Q: What surface does this minibinder cover on its target, an NlpC/P60 domain-containing protein from Variovorax?

A: It lies across strands, neighbouring loops and a helix, a patch mixing aromatic, aliphatic and charged side chains. All structures and outcomes here come from computation, with no laboratory measurement behind them.

Q: The target's sequence is: MTTAELLNGAPQGALPVSGADIVAAARAHLGTAWRHQGRSREGIDCLGLVLLVAHELALTDFDTRDYARQAEDESMLEQCREHLVEIPRAAARPGDVPVMRFGTNRHIGIFGDYVHGGLSLIHAFSQAPRKVVEHRFSDDWLRGHGASLLAVFRFPGMAA

The starting binder, our initial lead, is: MSKAWEALLKELEKKGDKNTAAYLEYMAEAKTAQELYERAKFFVMDAGDFSEKEQEEYIKKLKELAKKNDKKGLEKLIEELVKEILKR

Predicted complex (target, then binder):
Amino acid sequence: MTTAELLNGAPQGALPVSGADIVAAARAHLGTAWRHQGRSREGIDCLGLVLLVAHELALTDFDTRDYARQAEDESMLEQCREHLVEIPRAAARPGDVPVMRFGTNRHIGIFGDYVHGGLSLIHAFSQAPRKVVEHRFSDDWLRGHGASLLAVFRFPGMAA
Amino acid sequence: MSKAWEALLKELEKKGDKNTAAYLEYMAEAKTAQELYERAKFFVMDAGDFSEKEQEEYIKKLKELAKKNDKKGLEKLIEELVKEILKR
């Protein structure tokens, strides 16, 4: 792929998007304040982070704001199953999209490559500290929050 | 924010540890011991690569201080935990 090919108005996403590209795009939002249905650097929510990253990388033009602060059961999973590829947890890798349960609430984020090994979670959390953060993702972390991992997803058409 | 916490925030920012810095800033906004304790629980669970056993130990210590309405004690323990994270 020459530079001219990239500049000739090819659709965004003409080059394969990698998990590393997704992680980098997500990390550019670290520190952004949490805001319900936010989709910008002034404020972003858990779904908003995933959608903004996907839009920035031309992975989809899908968006929805038809959800409450505490989403009804299963609508988030249904949207992910419609638009993404479900991945077994054992095959999860940086750039993948976990959907979790926190009590009656559903939560979503982006896996990264954690600085001390394994997976990190990049996410906009409505609780403390109400910002986009990145920290270790582990069963210890899930149990500490009384949370569980419901599913893992991957954007379609990704580079291997 | 205390001088000690301001110094820790500067060290976290120099190391690029935006995650721990966000928790410290959020905890600094707490006005009561109980509010600080609630925020510190998230800090312990999310930052620092603490094991489950360490998390339980630290949260227990934080809870004991909160029961005594000891906001200054909470602040000092949090300071020690942030210093531990900075060593790693």

In the first trial, binder A22 in helix 2 touches target P129. Could A22→L boost affinity?

A: Yes, the prediction is stronger binding, so this becomes the current lead. L22 reaches target G31, although the salt bridge from binder E25 to target K131 disappears. The longer hydrophobic side chain probably fills space that alanine leaves empty.

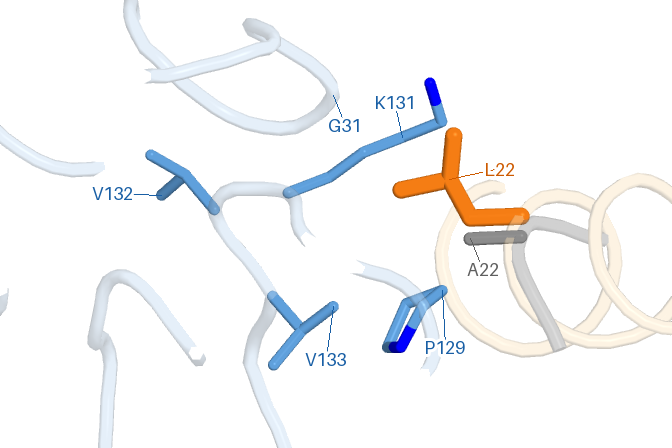
A22→L near target G31, P129 and K131, with the old side chain gray, the new one orange and target residues blue. Here and below, any dashes link polar atoms that lie close in one sampled model; only those that persist from model to model count as bonds in the text.

Q: Binder M45 in helix 3 rests against target G144 and H145, while loop residue D49 touches and hydrogen-bonds to target Y114. Could M45→H with D49→N tighten the hold?

A: No, the predicted hold is far looser, and no reliable bound arrangement emerges. The pair removes both a flexible hydrophobic side chain and a negative charge, and either could matter.

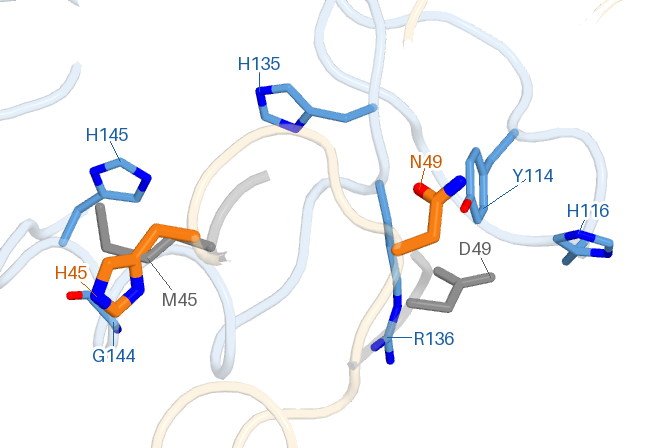
M45→H and D49→N, overlaid on the earlier pose, near target Y114, R136, G144 and H145.

Q: Binder D46, also in helix 3, touches target H135 and hydrogen-bonds to W141 and H145. What is the net effect of D46→A with M45→Q, beside target G144 and H145?

A: A large predicted loss, with no dependable placement of the binder. Alanine cannot make aspartate's side-chain hydrogen bonds, and glutamine is more polar than methionine, but their effects cannot be separated.

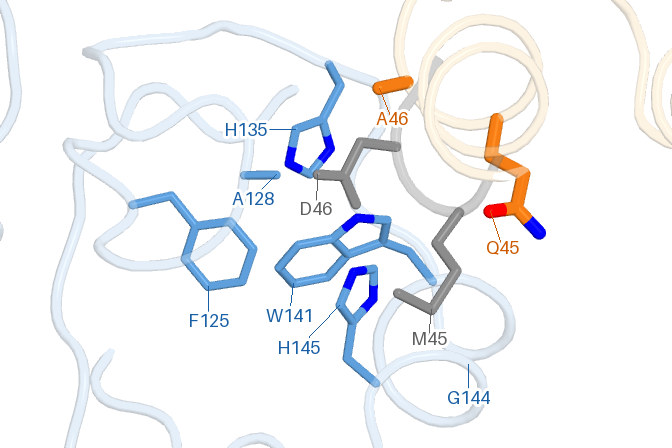
M45→Q and D46→A near target H135, W141, G144 and H145.

Q: Binder F42 in helix 3 nestles among target F125, Q127, A128 and H145. Could F42→Y strengthen binding?

A: Yes, binding is expected to improve, and Y42 joins the current lead. It keeps those contacts and adds a hydrogen bond to target Q127. Tyrosine seems to suit a site that offers both packing for a ring and a partner for a hydroxyl.

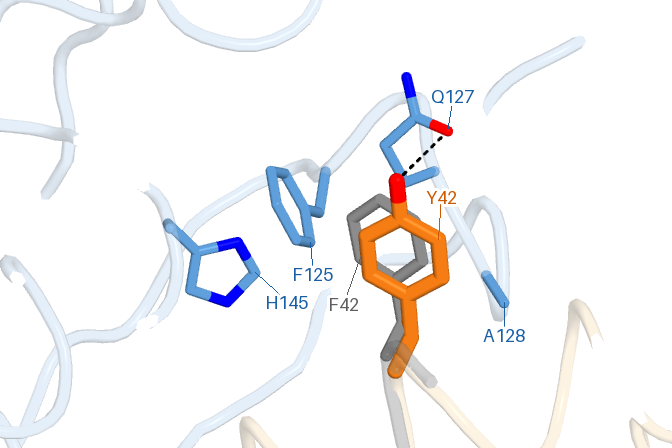
F42→Y among target F125, Q127, A128 and H145.

Q: Could Y42→E, replacing that ring and its bond to target Q127, give a firmer grip?

A: No, the modelled grip is much weaker, and the binder's position becomes uncertain. Glutamate can accept hydrogen bonds, but it probably cannot replace the aromatic packing, and partly burying its charge would be costly.

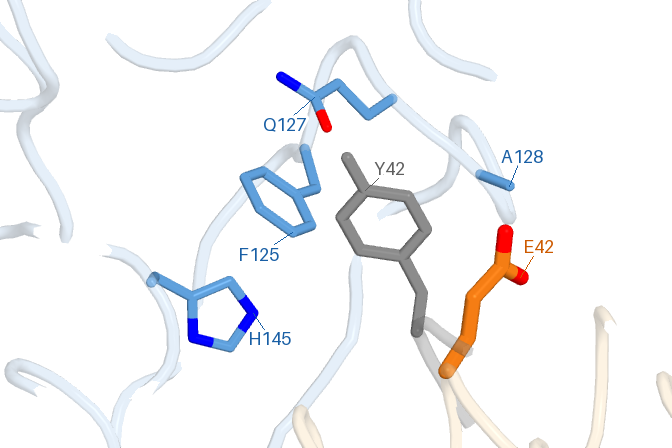
Y42→E among target F125, Q127, A128 and H145.

Q: Binder N19 in helix 2 touches target E134 and hydrogen-bonds to its backbone. What is the net effect of N19→S?

A: A predicted gain, which carries S19 into the current lead. Serine keeps the backbone bond and lies against target V133. A smaller polar side chain may fit more comfortably beside this strand.

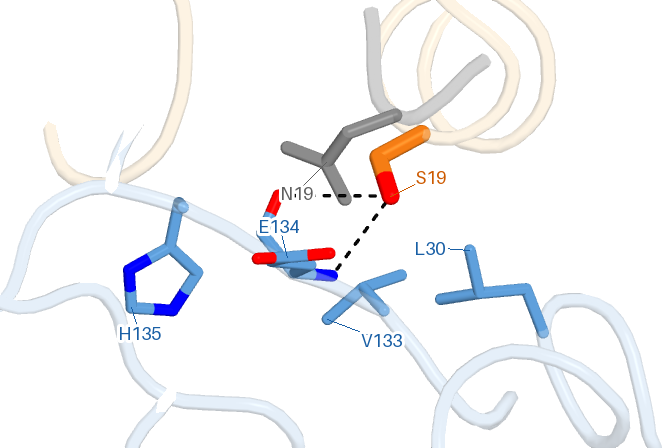
N19→S beside target V133 and E134.

Q: In helix 3, binder R39 touches target A128, and M45 meets target G144 and H145. Could R39→N with M45→F raise affinity?

A: No, computed affinity falls sharply. N39 finds no lasting partner, and F45 touches only G144. Binder D46 gains a backbone hydrogen bond to target H135, but binder L22, Y26 and Y42 lose contact with target K131, R130 and F125, respectively. Asparagine's short reach or phenylalanine's rigid bulk could be responsible.

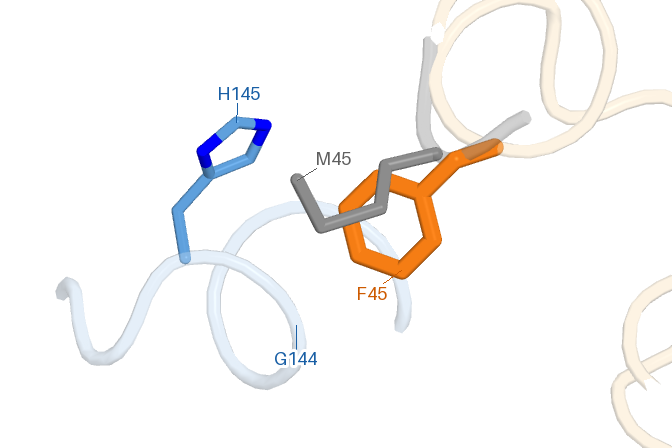
M45→F beside target G144 and H145.

Q: Binder D46 contacts target H135, W141 and H145, while D49 touches target Y114 and forms a salt bridge with R136. Could D46→E with D49→E tighten the hold?

A: No, a far looser hold is predicted, without a trustworthy complex. Both charges remain, but each side chain is a carbon longer, suggesting that geometry matters at one or both positions.

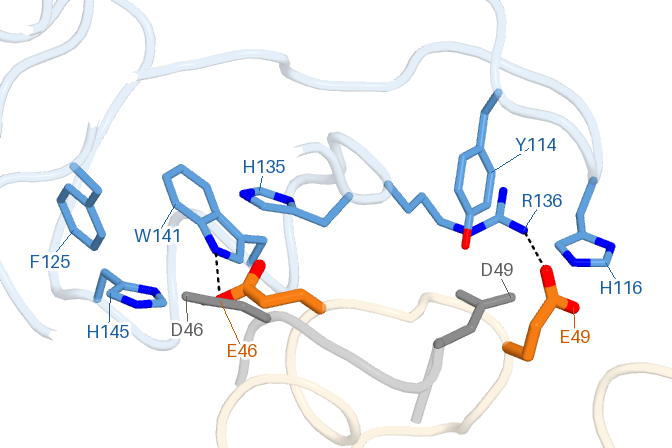
D46→E and D49→E near target Y114, H135, R136, W141 and H145.

Q: In helix 2, binder L22 touches target G31 and K131, and Y26 lies along target A128, P129 and R130. What is the net effect of L22→F with Y26→T?

A: A large computed loss. F22 adds target V133 to its contacts, while T26 keeps only P129. Binder S19 loses V133, and binder F50 gains a backbone hydrogen bond to target R136. The larger ring at 22 might shift the helix, but neither mutation is tested alone.

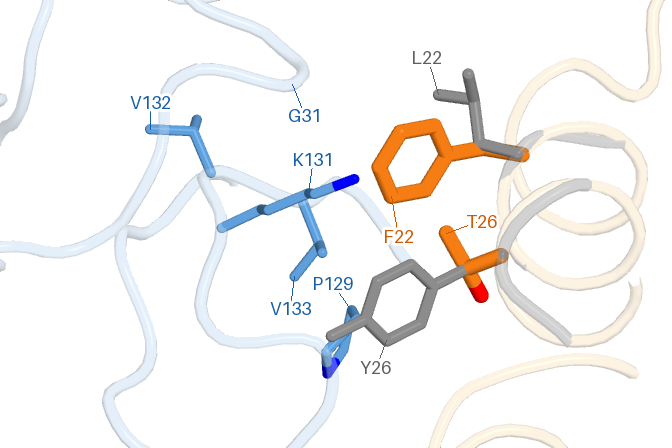
L22→F and Y26→T near target G31, P129, K131 and V133, with the old binder overlaid on the new pose.

Q: Binder S19 touches target V133 and bonds to the backbone of E134. Could S19→E improve binding?

A: No, predicted binding drops steeply, and no convincing docked structure appears. Glutamate is longer than serine or asparagine and brings a negative charge toward target E134, so crowding and repulsion are both plausible.

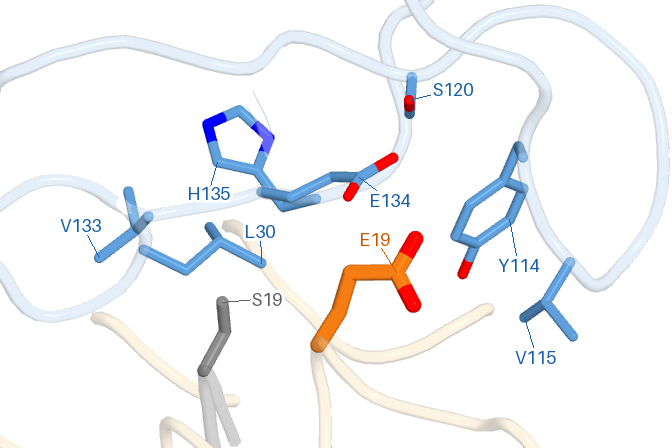
S19→E near target L30, V133 and E134.

Q: Binder K18 in helix 2 leans on target L30 and hydrogen-bonds to its backbone. Could K18→S give a tighter hold?

A: No, the expected hold is looser. S18 only grazes L30, and binder Y26 loses target R130. Lysine's long chain probably supplies both the packing and the reach to this loop.

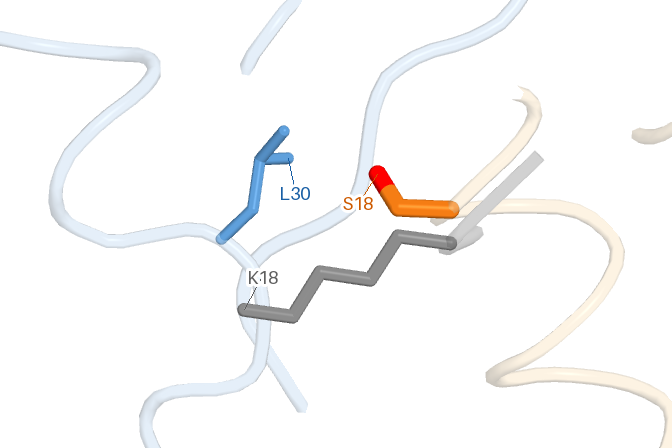
K18→S beside target L30.

Q: What is the net effect of D49→N alone, where the binder touches target Y114 and pairs with R136?

A: A predicted loss. N49 gives up those contacts and hydrogen-bonds to the backbone of target H116. Binder D17 gains contacts with target V115 and H116, and binder G48 bonds to Y114, while binder S19, L22 and Y26 lose target V133, K131 and R130, respectively. The new contacts apparently cannot make up for the lost salt bridge and packing.

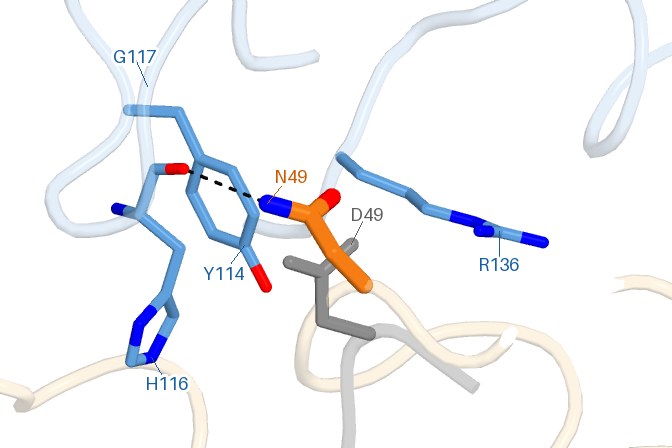
D49→N near target Y114, H116 and R136.

Q: Could D46→G, at the binder position touching target H135 and bonding to W141 and H145, boost affinity?

A: No, modelled affinity is far lower, and the binder has no well-defined placement. Glycine has no side chain to make those bonds and may also destabilize helix 3.

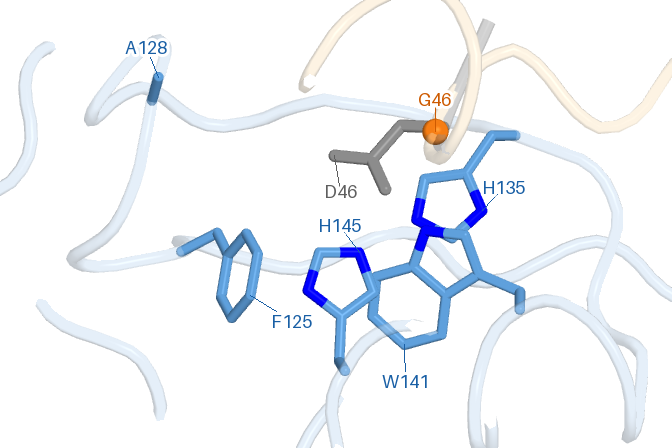
D46→G near target H135, W141 and H145.

Q: Could D46→N, against those same target residues, tighten the grip?

A: No, the predicted grip is much looser. Yet N46 keeps both hydrogen bonds, touches target F125 and H135, and adds a backbone bond to H135. Binder D49 gains packing with target R136, while binder S19, L22 and Y26 again lose contacts. The local contacts do not explain so large a drop, though a charged carboxylate may accept stronger hydrogen bonds than an amide.

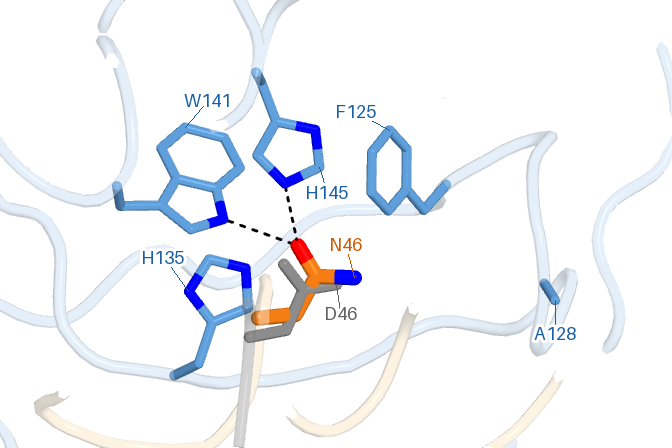
D46→N near target F125, H135, W141 and H145.

Q: Binder Y26 lies along target A128, P129 and R130, and loop residue F50 just brushes target R136. What is the net effect of Y26→N with F50→T?

A: A large predicted gain, and both mutations enter the current lead. N26 touches only P129, and T50 skims target D140. Binder D49 now lies against R136, and binder E52 and Q55 gain hydrogen bonds to D140, though S19 and L22 lose target V133 and K131.

Shedding bulky rings may let helix 4 settle against the target's helix, but neither mutation can be credited alone. T26 also kept only P129 in a design that fared poorly, so that contact pattern does not decide the outcome.

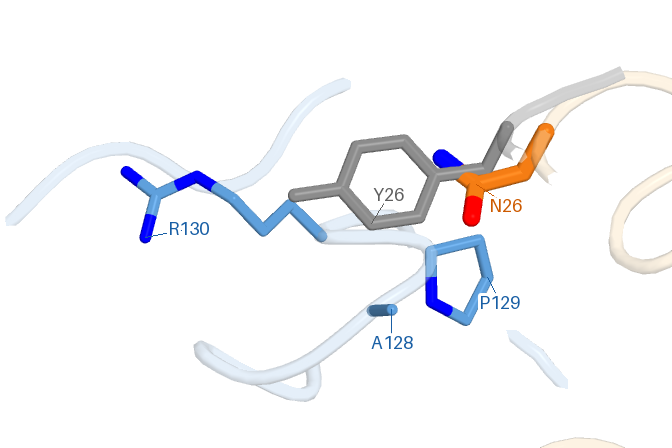
Y26→N near target A128, P129 and R130.

Q: In this lead, binder S19 touches target E134 and bonds to its backbone. Could S19→E strengthen binding here?

A: No, binding is again predicted to be far weaker, with no reliable pose. The same result in both backgrounds suggests a local mismatch of size or charge.

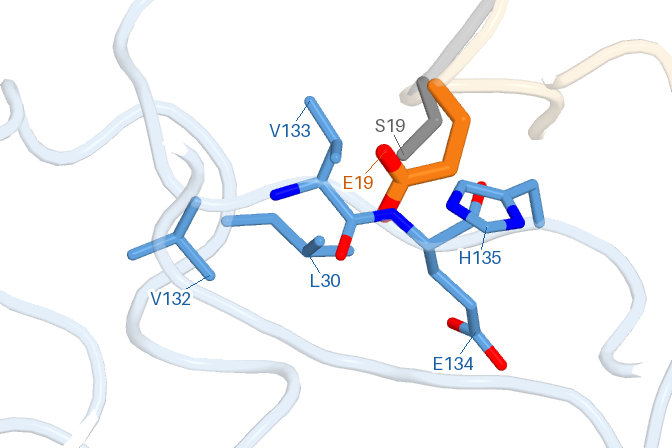
S19→E, overlaid on the earlier pose, near target V133, E134 and H135.

Q: Binder Q55 in helix 4 hydrogen-bonds to the backbone of target D140. Could Q55→V give a firmer hold?

A: No, the computed hold loosens. V55 makes no consistent target contact. Binder Y42 and E52 lose their hydrogen bonds to target Q127 and D140, and D49 loses its packing with R136. Valine is short and nonpolar, so it probably removes a tether that steadies other contacts.

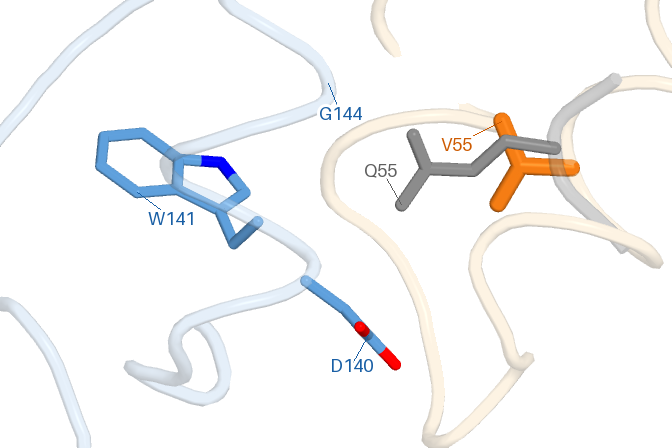
Q55→V near target D140, W141 and G144.

Q: Which design is best overall?

A: The one carrying N19→S, A22→L, Y26→N, F42→Y and F50→T. It has a confidently modelled interface and is predicted to bind far better than the start.

Its sequence is: MSKAWEALLKELEKKGDKSTALYLENMAEAKTAQELYERAKYFVMDAGDTSEKEQEEYIKKLKELAKKNDKKGLEKLIEELVKEILKR

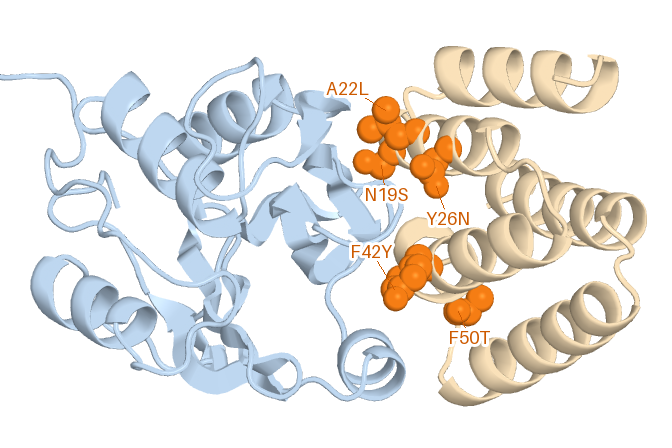
The final complex, with the target pale blue, the binder pale orange and side chains that differ from the start as orange spheres.

Q: What does this target want from a binder?

A: At the centre, the predictions favor aspartate at binder 46, bonding to target W141 and H145, and tyrosine at 42, combining ring packing with a bond to target Q127. They also favor aspartate at 49, paired with target R136. Binder M45 and R39 stay in place, though they are only ever changed alongside another residue.

Along helix 2, they favor a long lysine at 18 to reach target L30, a small serine at 19 for the backbone of E134, and leucine at 22 against G31. Asparagine at 26 and threonine at 50 are favored as a pair, and glutamine at 55 supplies a bond to target D140.

They argue against glutamate at binder 19 or 42, shortening 18 or 55, neutralizing either aspartate, and lengthening both aspartates together. Even a close mimic such as asparagine at 46 can keep the hydrogen bonds and still lose much of the predicted affinity.